Target, glyoxalase/bleomycin resistance protein/dioxygenase: MSEYRKTSLAPMLSVRQGKQALEFYKEALAAQVVECLENDGSVVARLSIQGAEFWIADESPDHKNFSPESLGGATTRMVLTVSDPDAFFDRAVAAGGKAIEPVKDQEYGWRLGRVMDPYGHHWEIGRPLT

Starting antibody Fv, numbered sequentially along each chain: VH: QVQLQESGPGLVKPSGTLSLTCAVSGGSIALLKDLTWVRQPPGRGLEWIGEIDNGEDTYYNPSLKSRVTISVDQSKSQFSLKLTSVTAADTAVYYCLRAGRFSQAWGQGTLVTVSS VL: DIQLTQSPSSLSASVGDRVTITCRASQSSDYPLNWYQQKPGKAPKFLIFSASNLASGVPSRFSGGGSGTDFTLTISSLQPEDFATYYCQQGGEDSVTFGQGTKVEIK

All structures and binding outcomes here are computed predictions, not measurements.

## Design 1

Heavy-chain R101H and F102W come with light-chain G92W. Arg101 lies against target Tyr4 and forms a salt bridge with Glu3, Phe102 covers target Glu35, Cys36, Leu37, Val44 and Trp55, and both backbones hydrogen-bond to Glu35. Gly92 grazes target Ser2 and Arg5.

The combination is expected to hurt, so the starting design remains the parent. No reliable pose emerges to show which substitution is responsible.

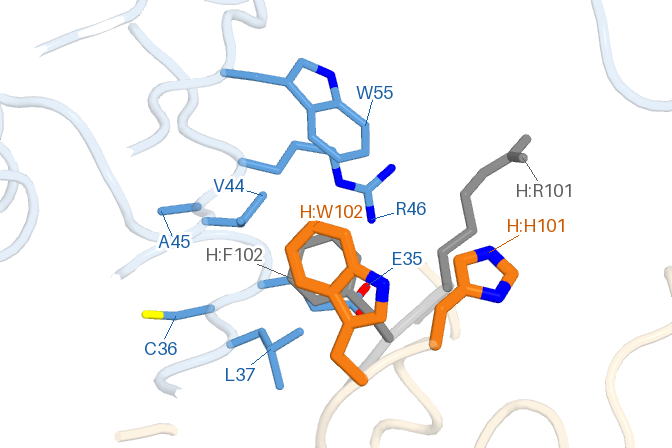
Heavy-chain F102W and R101H near target Glu35, Leu37 and Trp55, with old side chains gray, new ones orange and target residues blue. The close-ups each come from a single predicted structure, whose polar contacts are dashed; only those that persist from model to model count as bonds in the text.

## Design 2

Heavy-chain L31Q changes a CDR-H1 leucine that brushes target Gln32, Ser48 and Gly51. It is expected to hurt and is dropped. The site may prefer a nonpolar group, but the modelled complex is too uncertain to tell.

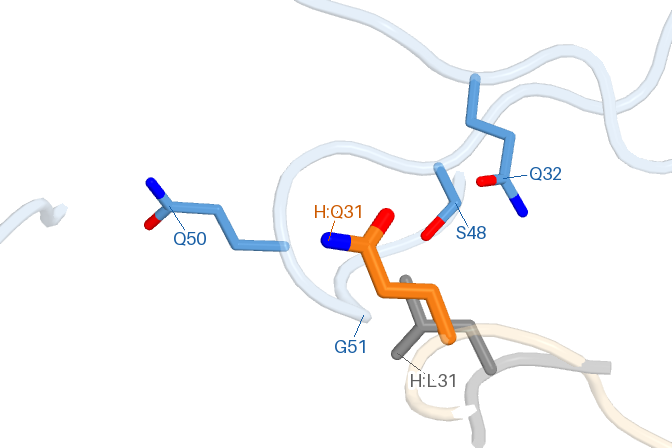
Heavy-chain L31Q near target Gln32, Ser48 and Gly51.

## Design 3

Light-chain Y31L replaces a CDR-L1 ring resting on target Ser2 and Tyr4. Little change is expected, and the parent stays. Leucine finds no lasting contact, and light-chain Pro32 leaves target Tyr4. New packing of light-chain Glu93 against target Arg5 may compensate.

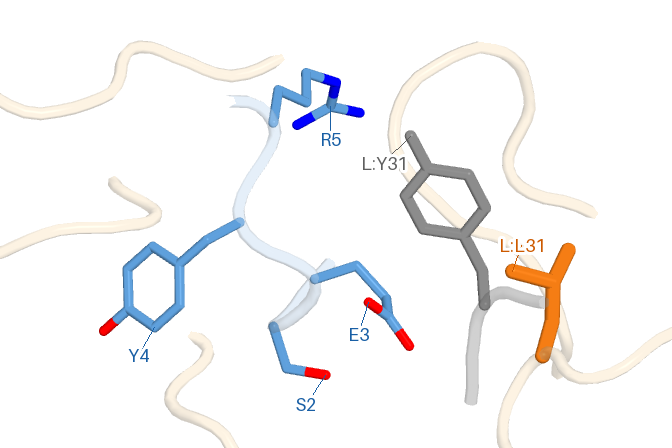
Light-chain Y31L beside target Ser2, Tyr4 and Arg5.

## Design 4

Heavy-chain R101Y joins light-chain D30R and G91K. In CDR-H3, Arg101 pairs with target Glu3 but sits near the likewise positive Arg46. Asp30 and Gly91 only skim target Tyr4 and Ser2, respectively.

Together they are expected to help, and this design becomes the parent. Tyr101 keeps the backbone bond to target Glu35 and lies against Tyr4, Arg46 and Trp55, while heavy-chain Leu31 settles onto target Gln32 and Ser48. Arg30 has no steady partner, and Lys91 brings a like charge near target Arg5. Trading repulsion for packing at position 101 is a plausible contributor.

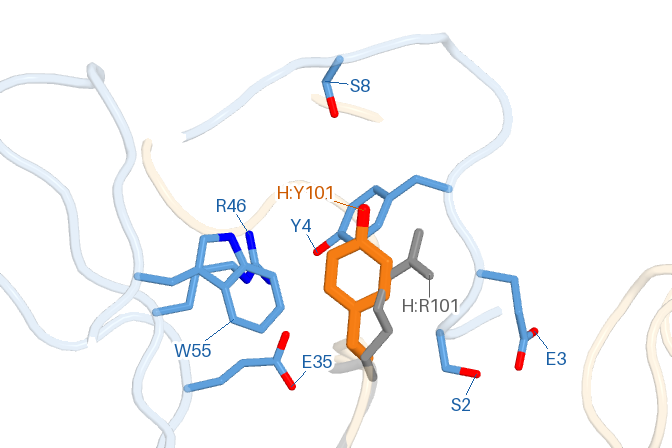
Heavy-chain R101Y among target Glu3, Tyr4, Arg46 and Trp55.

## Design 5

Heavy-chain Y101R alone takes the ring away from target Tyr4, Arg46 and Trp55. The reversal is expected to hurt, so tyrosine stays. Arginine hydrogen-bonds to target Tyr4 and still reaches Trp55, but heavy-chain Asp34 again sits near the like charge of target Glu3. Tyrosine thus contributes in this parent, perhaps through broader packing.

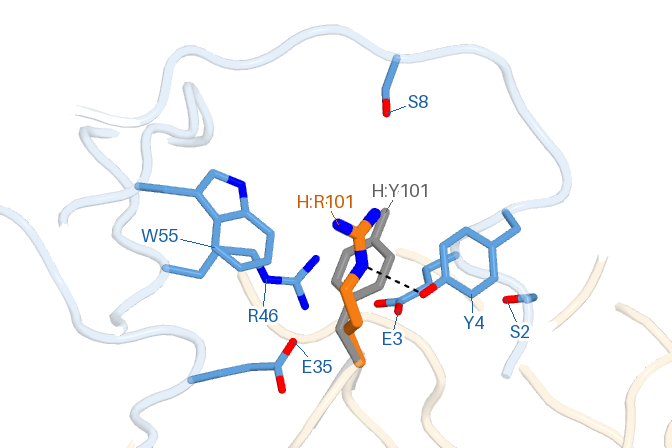
Heavy-chain Y101R among target Glu3, Tyr4, Arg46 and Trp55.

## Design 6

Heavy-chain F102I alters the CDR-H3 residue covering Glu35, Cys36, Leu37, Val44 and Trp55 on the target's strands. It is expected to help greatly and is carried forward. Isoleucine touches the same residues and keeps the backbone bond to Glu35, so the contacts alone do not explain the gain. Its branched shape may fit this largely hydrophobic patch better than a flat ring.

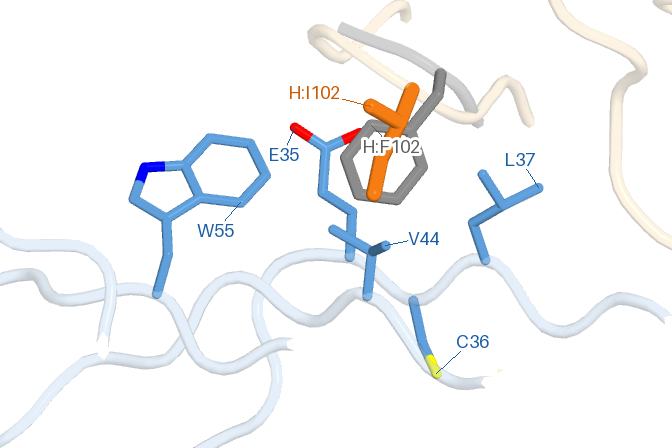
Heavy-chain F102I against target Leu37, Val44 and Trp55.

## Design 7

Heavy-chain E51F replaces a CDR-H2 glutamate that hydrogen-bonds to the backbone of target Met1 and Ser2 and pairs with Arg5. The substitution is expected to hurt and is not kept. Phenylalanine makes no stable contact and the pose moves, separating heavy-chain Asp57 from target Lys6 and heavy-chain Tyr59 from target Arg5. The carboxylate probably anchors the target's N-terminal segment.

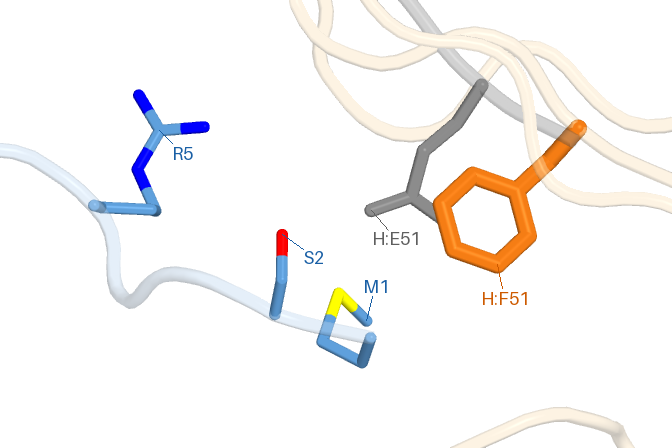
Heavy-chain E51F near target Met1, Ser2 and Arg5.

## Design 8

This design combines heavy-chain L32N, G100R and S103T. Leu32 lightly touches target Val34, Gly100 grazes target Glu3, Glu35 and Arg46, and Ser103 hydrogen-bonds to Glu35 through backbone and side chain.

The set is expected to hurt, leaving the parent in place. Thr103 preserves those bonds, Asn32 has no steady partner, and Arg100 lies on target Val34 and Glu35, close to Arg46. Heavy-chain Arg98 loses its bond to the Val34 backbone. That loss or repulsion from Arg46 may be the cost.

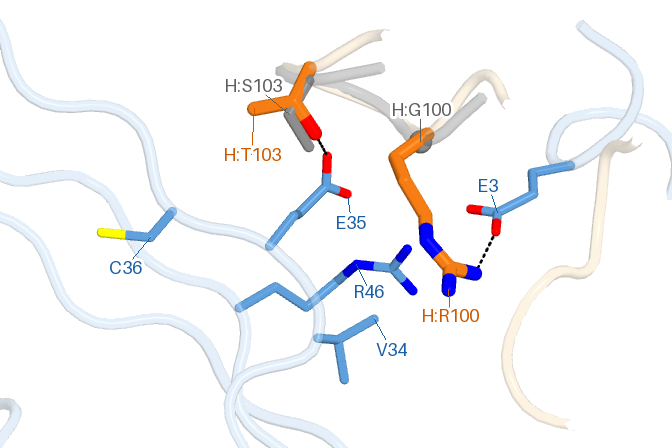
Heavy-chain G100R and S103T near target Val34, Glu35 and Arg46.

## Design 9

Heavy-chain I102V trims a carbon from the side chain on the target's hydrophobic strand patch. Because this is expected to hurt, isoleucine stays. Valine retains target Glu35, Leu37 and Trp55 but loses Cys36 and Val44, and the binder shifts. It seems too short to fill the site.

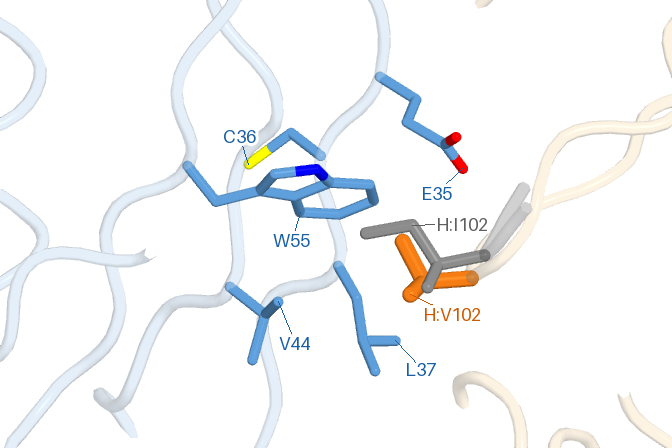
Heavy-chain I102V against target Cys36, Leu37, Val44 and Trp55.

## Design 10

Heavy-chain Y101R is now made beside Ile102, where the tyrosine touches target Glu3, Tyr4, Arg46 and Trp55. It is expected neither to help nor to hurt, and the parent stands. Arginine keeps all that packing except at Arg46. Tyrosine's earlier advantage apparently depends on its neighbor at position 102.

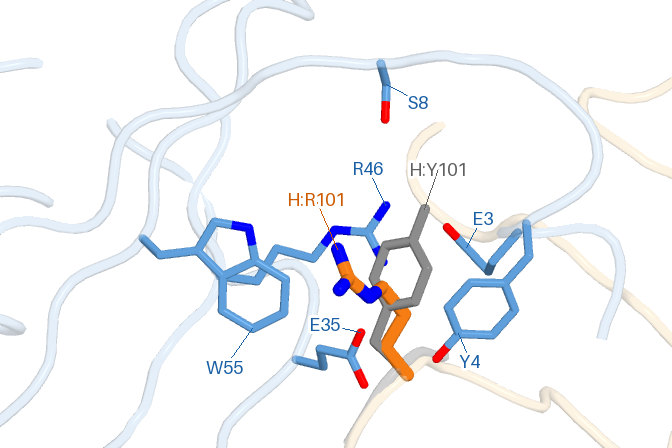
Heavy-chain Y101R with target Glu3, Tyr4, Arg46 and Trp55.

## Design 11

Heavy-chain G55L and Y101R accompany light-chain K91G and G92D. Neither glycine has a steady target contact, and Tyr101 packs as before. Lys91, in CDR-L3, hydrogen-bonds to the backbone of target Met1 but lies against the positive Arg5.

The combination is expected to help and becomes the parent. Asp92 bonds through its backbone to target Arg5, Gly91 and Leu55 skim target Met1 and Lys6, respectively, and Arg101 rests on target Glu3, Tyr4 and Trp55. Light-chain Arg30 gains a bond to the Tyr4 backbone. Since Y101R alone is neutral, removing positive charge near Arg5 is a likelier cause, though it is not tested separately.

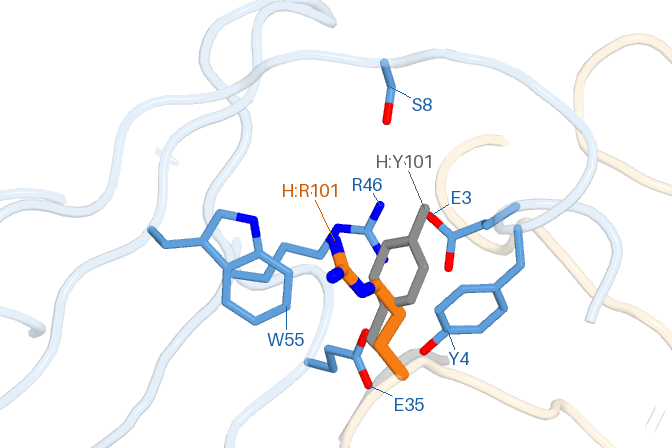
Heavy-chain Y101R near target Glu3, Tyr4, Glu35 and Trp55.

## Design 12

Heavy-chain R101I replaces the arginine lying on target Glu3, Tyr4 and Trp55. This is expected to help, and isoleucine is carried forward. It keeps that packing and the backbone bond to target Glu35, while heavy-chain Glu51 gains a hydrogen bond to target Ser2. A compact nonpolar group may supply the packing without the cost of partly burying a charge.

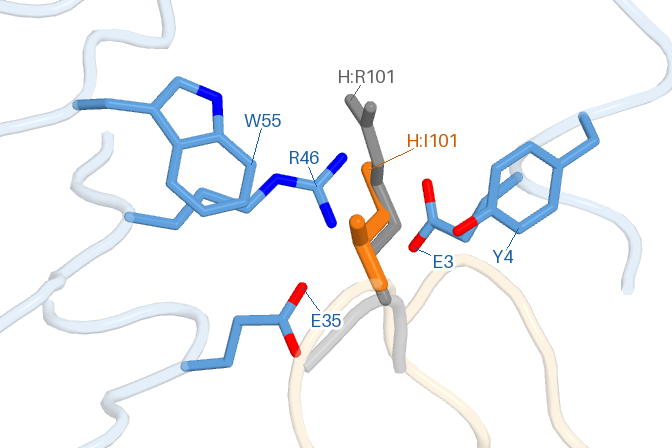
Heavy-chain R101I among target Glu3, Tyr4 and Trp55.

## Design 13

Light-chain Y31D puts an acid in place of the ring now touching target Met1 and Tyr4. It is expected to hurt, so Tyr31 remains. Aspartate hydrogen-bonds to target Ser2, while heavy-chain Glu51 loses its bonds to that residue. As leucine is tolerated in an earlier parent, the disturbed network may matter more than the missing ring.

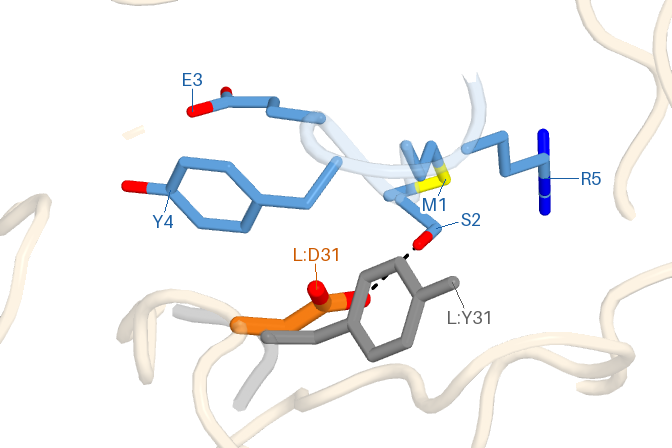
Light-chain Y31D beside target Met1, Ser2 and Tyr4.

## Design 14

Light-chain P32R changes the CDR-L1 proline that rests against target Tyr4. The substitution is expected to hurt and is set aside. Arginine forms a salt bridge with target Glu3, but the Tyr4 contact goes, heavy-chain Lys33 leaves Glu3, and heavy-chain Asp34 releases target Ser2. The new ion pair apparently does not repay these losses.

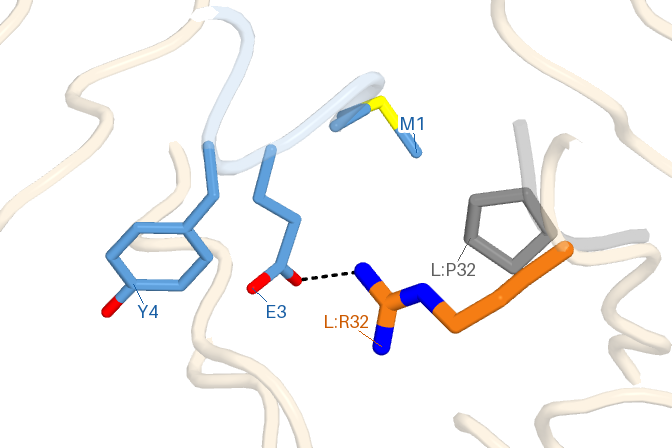
Light-chain P32R near target Met1, Glu3 and Tyr4.

## Design 15

Heavy-chain S103T adds a methyl group to the serine bonded to target Glu35. No real difference is expected, and the parent keeps serine. Threonine makes the same hydrogen bonds, which probably explains the tolerance despite lost contacts elsewhere with target Cys36 and Glu38.

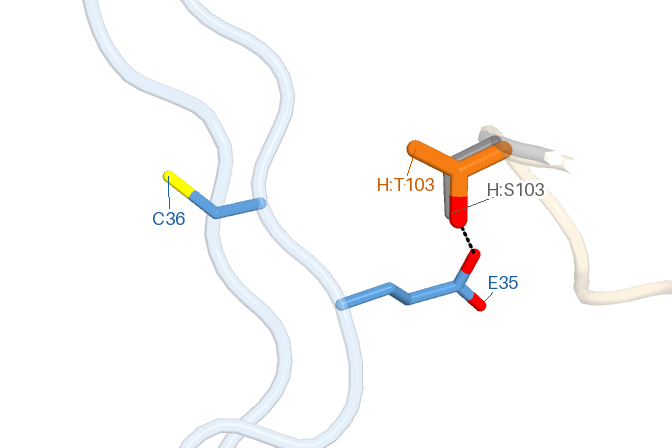
Heavy-chain S103T beside target Glu35 and Cys36.

## Best design

Design 12 ranks highest and is predicted to bind far better than the start, with a confidently modelled interface. It carries heavy-chain G55L, R101I and F102I and light-chain D30R and G92D.

Its sequence: VH: QVQLQESGPGLVKPSGTLSLTCAVSGGSIALLKDLTWVRQPPGRGLEWIGEIDNLEDTYYNPSLKSRVTISVDQSKSQFSLKLTSVTAADTAVYYCLRAGIISQAWGQGTLVTVSS VL: DIQLTQSPSSLSASVGDRVTITCRASQSSRYPLNWYQQKPGKAPKFLIFSASNLASGVPSRFSGGGSGTDFTLTISSLQPEDFATYYCQQGDEDSVTFGQGTKVEIK

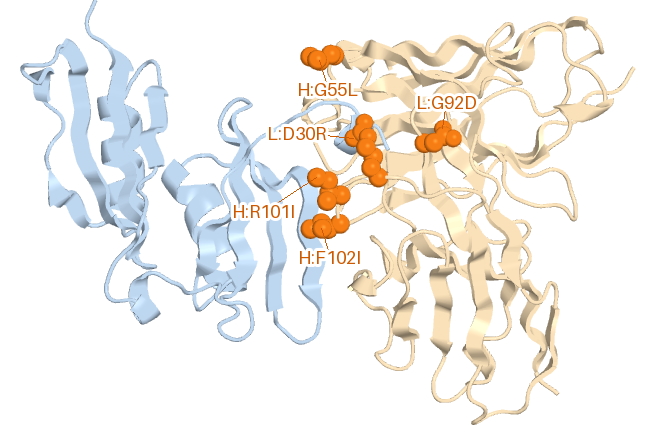
The whole final complex, with the target pale blue, the binder pale orange and side chains that differ from the start as orange spheres.

## What the predictions favor

On the target's strands, the predictions favor isoleucine at heavy-chain 102, ahead of both phenylalanine and valine. Isoleucine also suits heavy-chain 101, against target Tyr4 and Trp55, and serine or threonine serves at 103. The backbones of these CDR-H3 residues hold target Glu35.

At the target's N-terminus, they favor acidic partners: heavy-chain Asp34 and Glu51 for target Met1 and Ser2, Glu51 also for Arg5, and heavy-chain Asp53 and Asp57 for target Lys6. Of these, only Glu51 is tested directly. Light-chain Tyr31 and Pro32 supply packing around target Tyr4.

The predictions disfavor glutamine at heavy-chain 31, phenylalanine at heavy-chain 51, and charged replacements at light-chain 31 or 32 that disturb the bonds to target Ser2. More tentatively, they argue against adding positive charge beside target Arg5 or Arg46.